Target, a glycoside hydrolase from an unclassified Ishigurovirus (possibly a single domain of it): MNPLDFMTNVKIDHHYRVGFSVILENDYECESWRDFLDTFRCEMGSLESSHKVRFNEHTETINDFEIVAPTTNVSNLYMVCSMVDNFLKNQGYMVDWGLDK

Starting design, an 85-residue minibinder: GLGAKRGNLSPAEEAEYQRLSRLLVQQNKRYDDLEAKREALIAEGMALGDLGSPAAIEVKERLNRVVGRMRRTQRLIQRLEAMLA

The predicted pose of the binder on its target:
């Protein structure tokens, strides 16, 4: 099996996934983010409960995460993503996000 | 961009140029690390015998996340290069 076969033949799931990356420029910003993580996780938990989305953290980085919803809930997903974007910007963080494949 | 004003930058502009240059170096390294993860995940997927299995789906999901992070990193790199030009 070649790489193209794997990349094209694996079944696509029925969820939309929006990836977020918080841009941390130096050690001070990294420590600020670490100190904020508990507050951030509480906010994400509230959004999960209120809007039927799933918040997934990545185990290898502290500044990458995703918000996931079934394809039937896509408009609610983008509303939540906008709320997360606003929340992070109001806390002074620069963030980039978009639909992942 | 700031590069076009080289030799004529204010102290504030020089500091900004240095900040963006350091961020650009950081983002290039992040991209290289992500590319290595992408290749490792492709190899992991190629080792699986059943592409319909839950294991294959999990590897593909991880791969999609890495590719998404690479795209966002590439966009930021492009913006930084434009600002520094």
């Amino acid at each position: 099996m070649n790489p193209l076969d794997f990349m094209t033949n694996v079944k696509i799931d029925h969820h939309y996934r929006v990836g977020f990356s918080v841009i941390l420029e130096n050690d001070y910003e990294c420590e600020s983010w670490r100190d904020f993580l508990d507050t951030f996780r509480c906010e994400m938990g509230s959004l999960e409960s209120s809007h039927k989305v799933r918040f997934n953290e990545h185990t290898e980085t502290i500044n990458d995460f995703e918000i996931v919803a079934p394809t039937t809930n896509v408009s609610n997903l983008y509303m939540v993503c906008s709320m997360v974007d606003n929340f992070l910007k109001n806390q002074g963080y620069m963030v980039d996000w978009g639909l992942d494949k | 961009g700031l590069g076009a004003k080289r030799g004529n930058l204010s102290p504030a502009e020089e500091a900004e140029y240095q900040r963006l240059s350091r961020l650009l170096v950081q983002q290039n390294k992040r991209y290289d690390d992500l590319e290595a993860k992408r290749e490792a995940l492709i190899a992991e997927g190629m080792a699986l015998g059943d592409l319909g299995s839950p294991a294959a789906i999990e590897v593909k999901e991880r791969l999609n996340r890495v590719v998404g992070r690479m795209r966002r990193t590439q966009r930021l790199i492009q913006r930084l290069e434009a600002m520094l030009a």

The site combines a helical stretch near the target's N-terminus, strands carrying R17, S21, D64, E66 and D96, and loops that include I23, E25, E60 and D100. The binder meets it with two helices and the loop between them. Every structure and binding outcome here is computed, not measured.

Each mutant is made from the baseline, meaning the best design so far, and compared with it. Swapped positions always belong to the binder.

## Mutant 1: position 46

M46, in the first helix, rests against the target's M1, N2 and P3. Would the binder bind better or worse after swapping M to Y at position 46?

Result: Worse, by the prediction. No reliable pose emerges, so the new contacts are unknown. A rigid aromatic ring may fit the target's N-terminus less easily than flexible methionine.

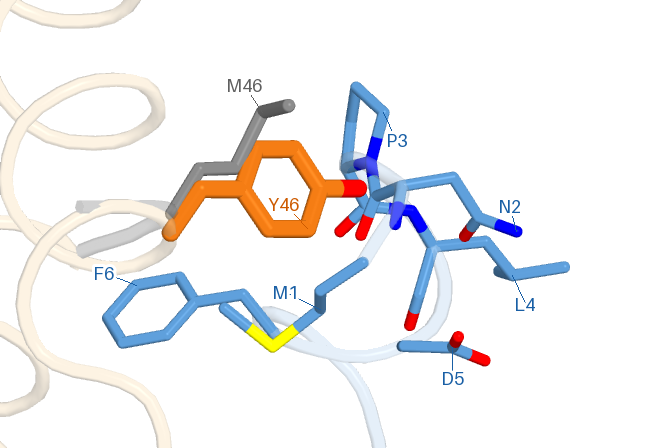
M to Y at position 46, laid onto the earlier pose beside target residues M1 to F6, with the old side chain gray, the new one orange and the target blue. Each close-up shows one of several predicted models, with close polar atoms joined by dashes; a bond that most other predictions lack is treated as absent in the text.

## Mutant 2: position 48

L48, also in the first helix, only grazes the target's M1. With L to E at position 48, would the mutant bind more weakly than the baseline, or more strongly?

Result: More weakly, most likely. The model cannot place it with confidence. So small a contact does not explain the loss, though extra negative charge may be unwelcome near this acidic target.

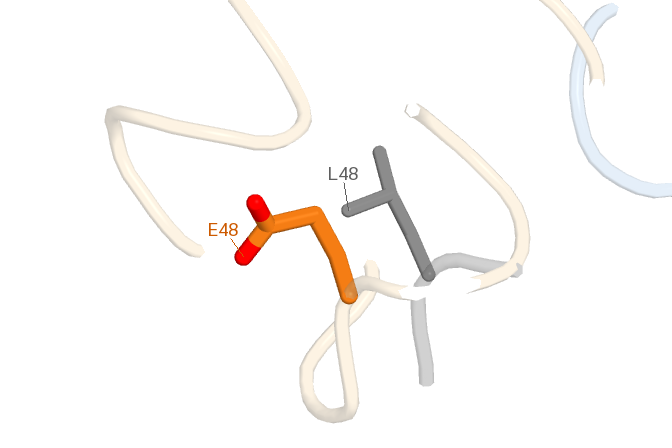
L to E at position 48, with no target residue near enough to draw.

## Mutant 3: positions 51 and 76

L51, in the loop, lies against the target's M1 and F6, while L76, in the second helix, meets the target's I23. Are L to A at position 51 and L to I at position 76 worth making?

Result: Probably not; binding is predicted to fall sharply, and no dependable pose is found. Alanine shortens one hydrophobic side chain, and isoleucine branches closer to the backbone in the other. This pair cannot show which matters.

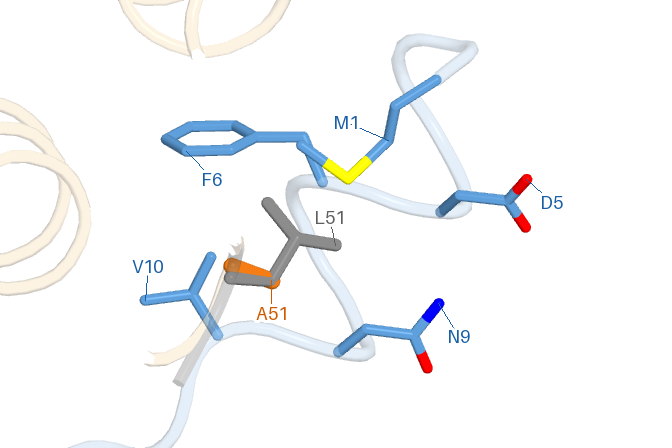
L to A at position 51, near the target's M1, F6 and V10.

## Mutant 4: position 61

E61, in the second helix, forms a salt bridge with the target's R17 but also sits near its negative D13. Does E to R at position 61 outperform the baseline at binding?

Result: Yes, it is predicted to outperform. R61 bridges to D13 and lies along the target's I12 and R17, and the binder's K60 gains contact with I12. The new pairing and packing apparently outweigh having like charges close at R17. This mutant becomes the baseline.

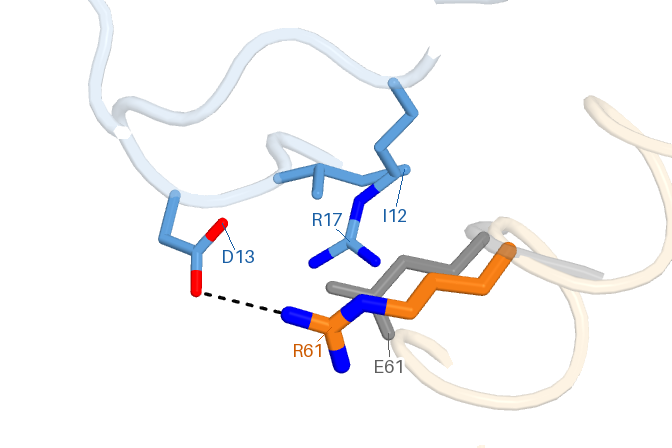
E to R at position 61, with the target's I12, D13 and R17.

## Mutant 5: positions 51 and 69

L51 now touches the target's M1 and V10, and R69, in the second helix, presses on the target's D64 in a salt bridge. Do L to A at position 51 and R to S at position 69 reduce affinity?

Result: No, predicted affinity rises greatly. A51 only brushes M1, and S69 hydrogen-bonds to D64. The binder's K37 and R62 gain packing on the target's E60, while its I42 and M46 lose contacts near the target's N-terminus.

Smaller side chains may let the helices settle closer to the E60 loop, but neither swap can take sole credit. Since alanine is acceptable here, suspicion for mutant 3 shifts toward position 76. Both swaps join the baseline.

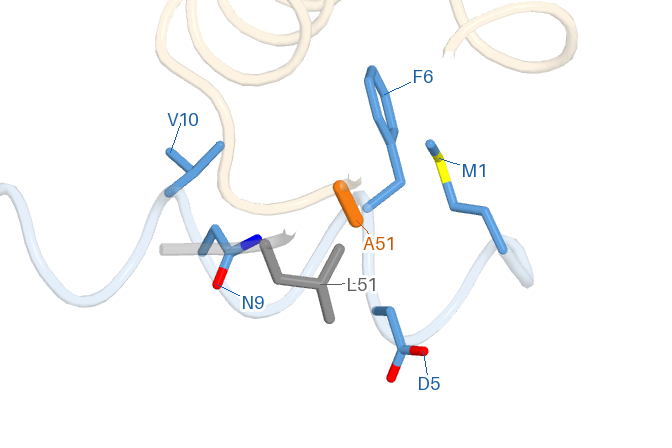
L to A at position 51, alongside the target's M1, F6 and V10.

## Mutant 6: positions 60 and 63

In the second helix, K60 leans on the target's F6, which L63 scarcely reaches. Would binding be better or worse after K to F at position 60 and L to R at position 63?

Result: Better, the model suggests. F60 nestles against the target's L4, M7 and I12, and R63 forms a salt bridge with its D5. A ring suits that hydrophobic patch and a positive charge suits the aspartate, so either or both could contribute. Both are carried forward.

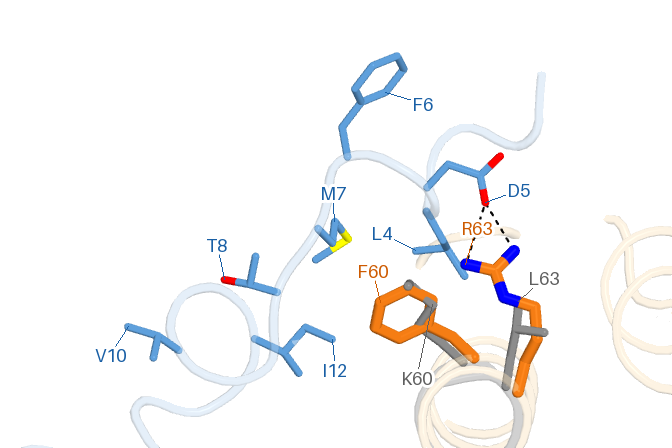
K to F at position 60 and L to R at position 63, near the target's L4, D5, F6, M7 and I12.

## Mutant 7: positions 34 and 63

L34, in the first helix, lightly touches the target's T61, and R63 pairs with the target's D5. Would L to E at position 34 with R to K at position 63 bind more weakly or more strongly?

Result: Much more weakly, in the prediction, with no trustworthy pose. E34 may be repelled by the acidic surface around the target's E60 and D64, or lysine may hold D5 less well than arginine. The two possibilities are not separated.

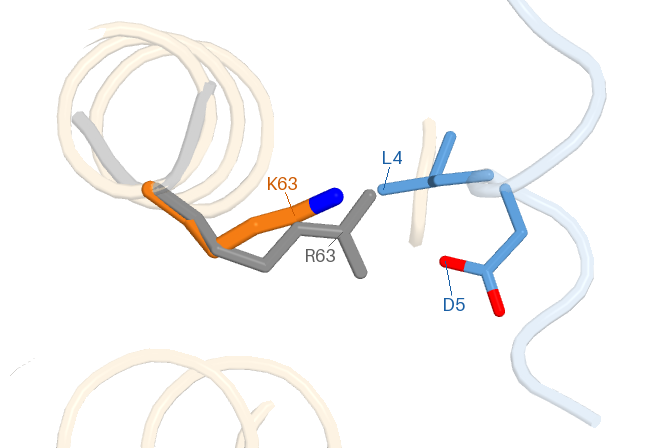
R to K at position 63, laid onto the earlier pose by the target's L4 and D5.

## Mutant 8: position 51

A51 makes only glancing contact with the target's P3 and L4. Is A to S at position 51 worthwhile?

Result: Not for binding; little change is expected. S51 has no consistent partner, though the binder's D50 picks up the target's P3 and its K37 picks up T61. This loop position seems peripheral enough to accept either small residue. The baseline keeps alanine.

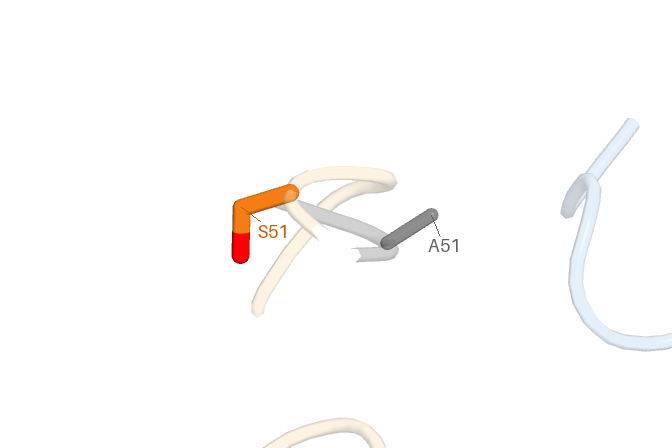
A to S at position 51, with the old binder laid onto the new pose and no target residue close enough to show.

## Mutant 9: positions 65 and 76

R65, in the second helix, bridges to the target's E66, hydrogen-bonds to its H58 backbone and touches T59, with R17 nearby. L76 rests on the target's I23. Do R to Q at position 65 and L to M at position 76 outperform the baseline?

Result: No, they are predicted to underperform by a wide margin. Q65 touches H58 and bonds to the T59 backbone, but the E66 bridge is gone. M76 still meets I23. The pose shifts, and the binder's F60 loses the target's L4. The missing charge is a plausible cause, though methionine may share the blame.

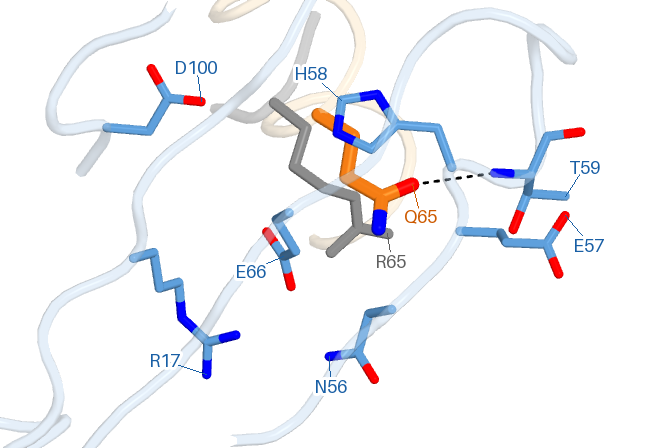
R to Q at position 65, among the target's R17, H58, T59 and E66.

## Mutant 10: positions 64 and 76

The binder's N64, in the second helix, just reaches the target's D100 and K101, and L76 contacts I23. Do N to Q at position 64 and L to V at position 76 reduce affinity?

Result: Yes, predicted affinity decreases. Q64 finds no lasting partner, and V76 touches the target's D96 instead of I23. The binder's F60 also loses M7 and I12. Valine may be too short to preserve the hydrophobic contact, but it is not tested alone.

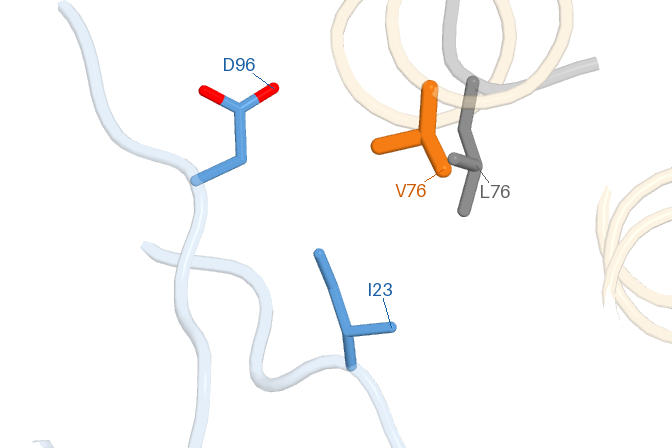
L to V at position 76, with the target's I23 and D96.

## Mutant 11: positions 65 and 68

R65 engages the target's H58, T59 and E66, while G68, a helical turn along, is barely in contact with the target's D100. Would binding be better or worse after R to K at position 65 and G to M at position 68?

Result: Far worse, as modelled. K65 keeps the E66 bridge and touches H58 but loses the backbone hydrogen bond. M68 presses on D100, and the pose shifts. Positive charge at 65 is not enough in this pair: arginine's extra hydrogen bonding may matter, or methionine may crowd the interface.

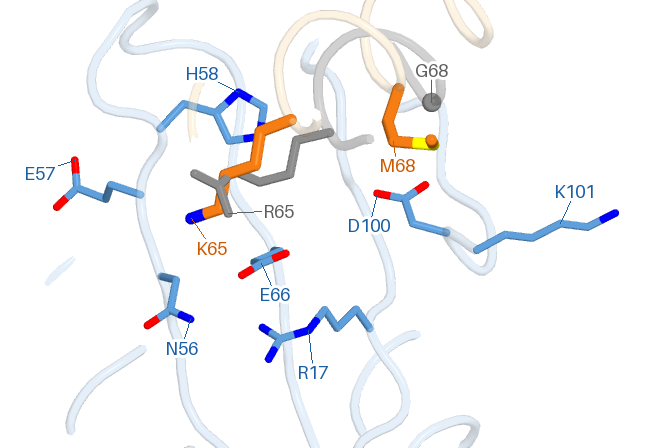
R to K at position 65 and G to M at position 68, near the target's H58, E66 and D100.

## Mutant 12: position 37

K37, in the first helix, lies against the target's E60. Would K to Q at position 37 bind more weakly or more strongly than the baseline?

Result: More weakly, the model predicts. Q37 keeps the packing and adds a hydrogen bond to the E60 backbone, but the binder's R65 loses its bond to H58 and its I57 leaves I12. The new bond probably does not repay these losses and the removal of a positive charge beside a glutamate.

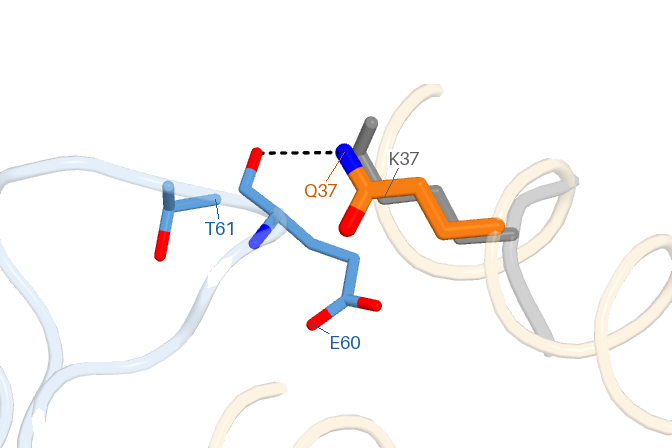
K to Q at position 37, beside the target's E60 and T61.

## Mutant 13: positions 64 and 72

N64 skims the target's D100 and K101. R72, in the second helix, packs against the target's G19, F20, D96 and W97, hydrogen-bonds to S21 and the G19 backbone, and bridges to D100. Are N to W at position 64 and R to M at position 72 worth making?

Result: Probably not; a steep fall in binding is predicted, and the pose becomes uncertain. Methionine cannot reproduce arginine's polar network, which is a likely cause. Bulky tryptophan could also interfere.

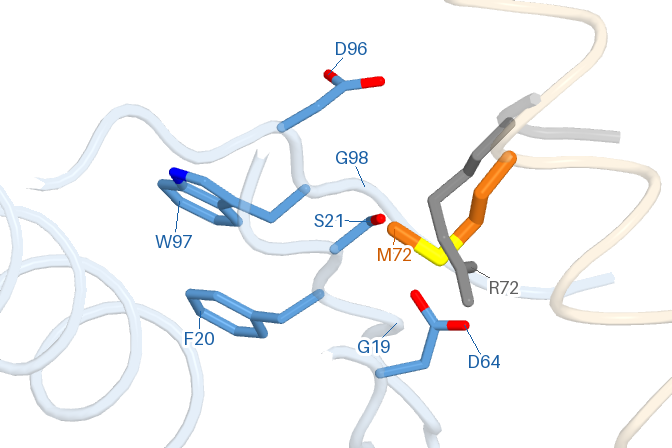
R to M at position 72, near the target's G19, F20, S21, D96 and W97.

## Mutant 14: position 61

R61 pairs with the target's D13 and runs alongside its R17. Does R to E at position 61 outperform the baseline?

Result: No, it is expected to underperform. E61 hardly touches R17, the D13 bridge disappears, and the binder's I57 and F60 lose hydrophobic contacts. This reversal agrees with mutant 4 and suggests that D13 is the more useful partner.

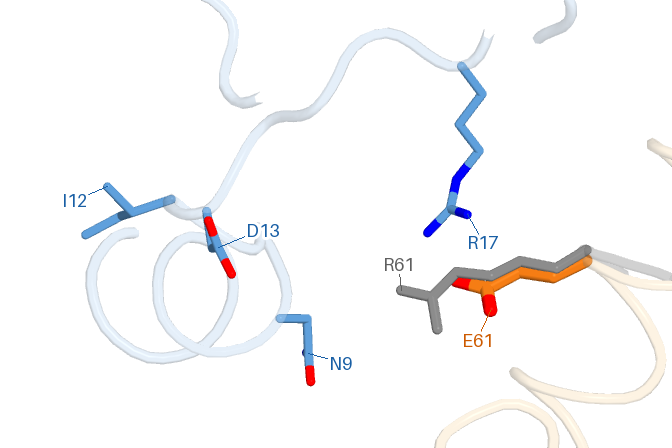
R to E at position 61, with the target's N9, I12, D13 and R17.

## Mutant 15: positions 68 and 76

G68 sits at the edge of contact with the target's D100, and L76 covers its I23. Do G to V at position 68 and L to R at position 76 reduce affinity?

Result: Yes, computed affinity drops greatly, and no convincing pose remains. Valine adds bulk where there may be little room, and arginine brings charge to a hydrophobic contact. Either could be responsible.

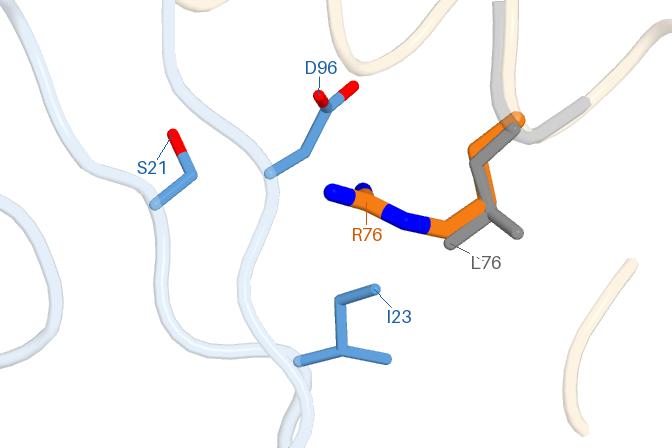
L to R at position 76, laid onto the earlier pose near the target's S21, I23 and D96.

## Mutant 16: positions 30 and 75

R30, in the first helix, hydrogen-bonds to the target's S21 and N63 and bridges to its D64. R75, in the second, bridges to the target's D96. Would binding be better or worse after R to K at position 30 and R to S at position 75?

Result: Neither; it is predicted to be similar. K30 keeps the D64 bridge without those hydrogen bonds. S75 has no stable contact, but the binder's R79 takes over D96. Keeping both acids paired may explain the tolerance. The baseline stays.

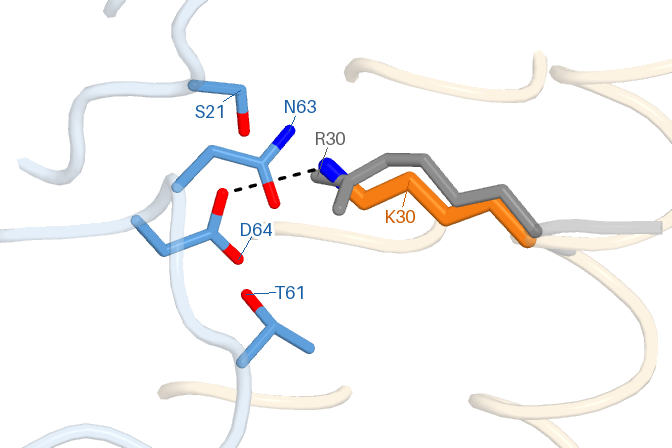
R to K at position 30, with the target's S21, T61, N63 and D64.

## What the predictions favor

The best design overall is mutant 6: GLGAKRGNLSPAEEAEYQRLSRLLVQQNKRYDDLEAKREALIAEGMALGDAGSPAAIEVFRRRNRVVGSMRRTQRLIQRLEAMLA

It carries L to A at position 51, K to F at 60, E to R at 61, L to R at 63 and R to S at 69. It is predicted to bind far better than the start, with a confidently modelled interface.

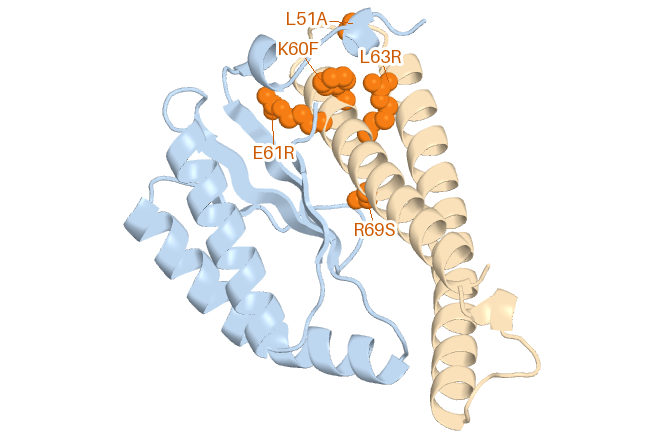
The final complex, with the target pale blue, the binder pale orange and the side chains changed from the start shown as orange spheres.

The predictions favor a binder whose second helix offers positive side chains to the target's acids. The clearest evidence is for R61 facing the target's D13, followed by K37 beside E60, since both are tested singly. Paired swaps support R63 at D5, R65 at E66 and the H58 backbone, and R72 between the G19 strand and D100. Lysine at 30 and serine at 75 are tolerated together, with the target's D64 and D96 still paired.

Hydrophobic contacts flank this charged center, with the binder's F60 on the target's L4, M7 and I12, and its L76 on I23. Small residues appear to suit binder positions 51, 68 and 69, with S69 hydrogen-bonding to the target's D64.

The predictions argue against glutamate at 48 or 61, tyrosine at 46 and glutamine at 37. They also discourage glutamate at 34, larger residues at 64 or 68, and replacing R63, R65, R72 or L76, although each of these is seen only alongside another swap.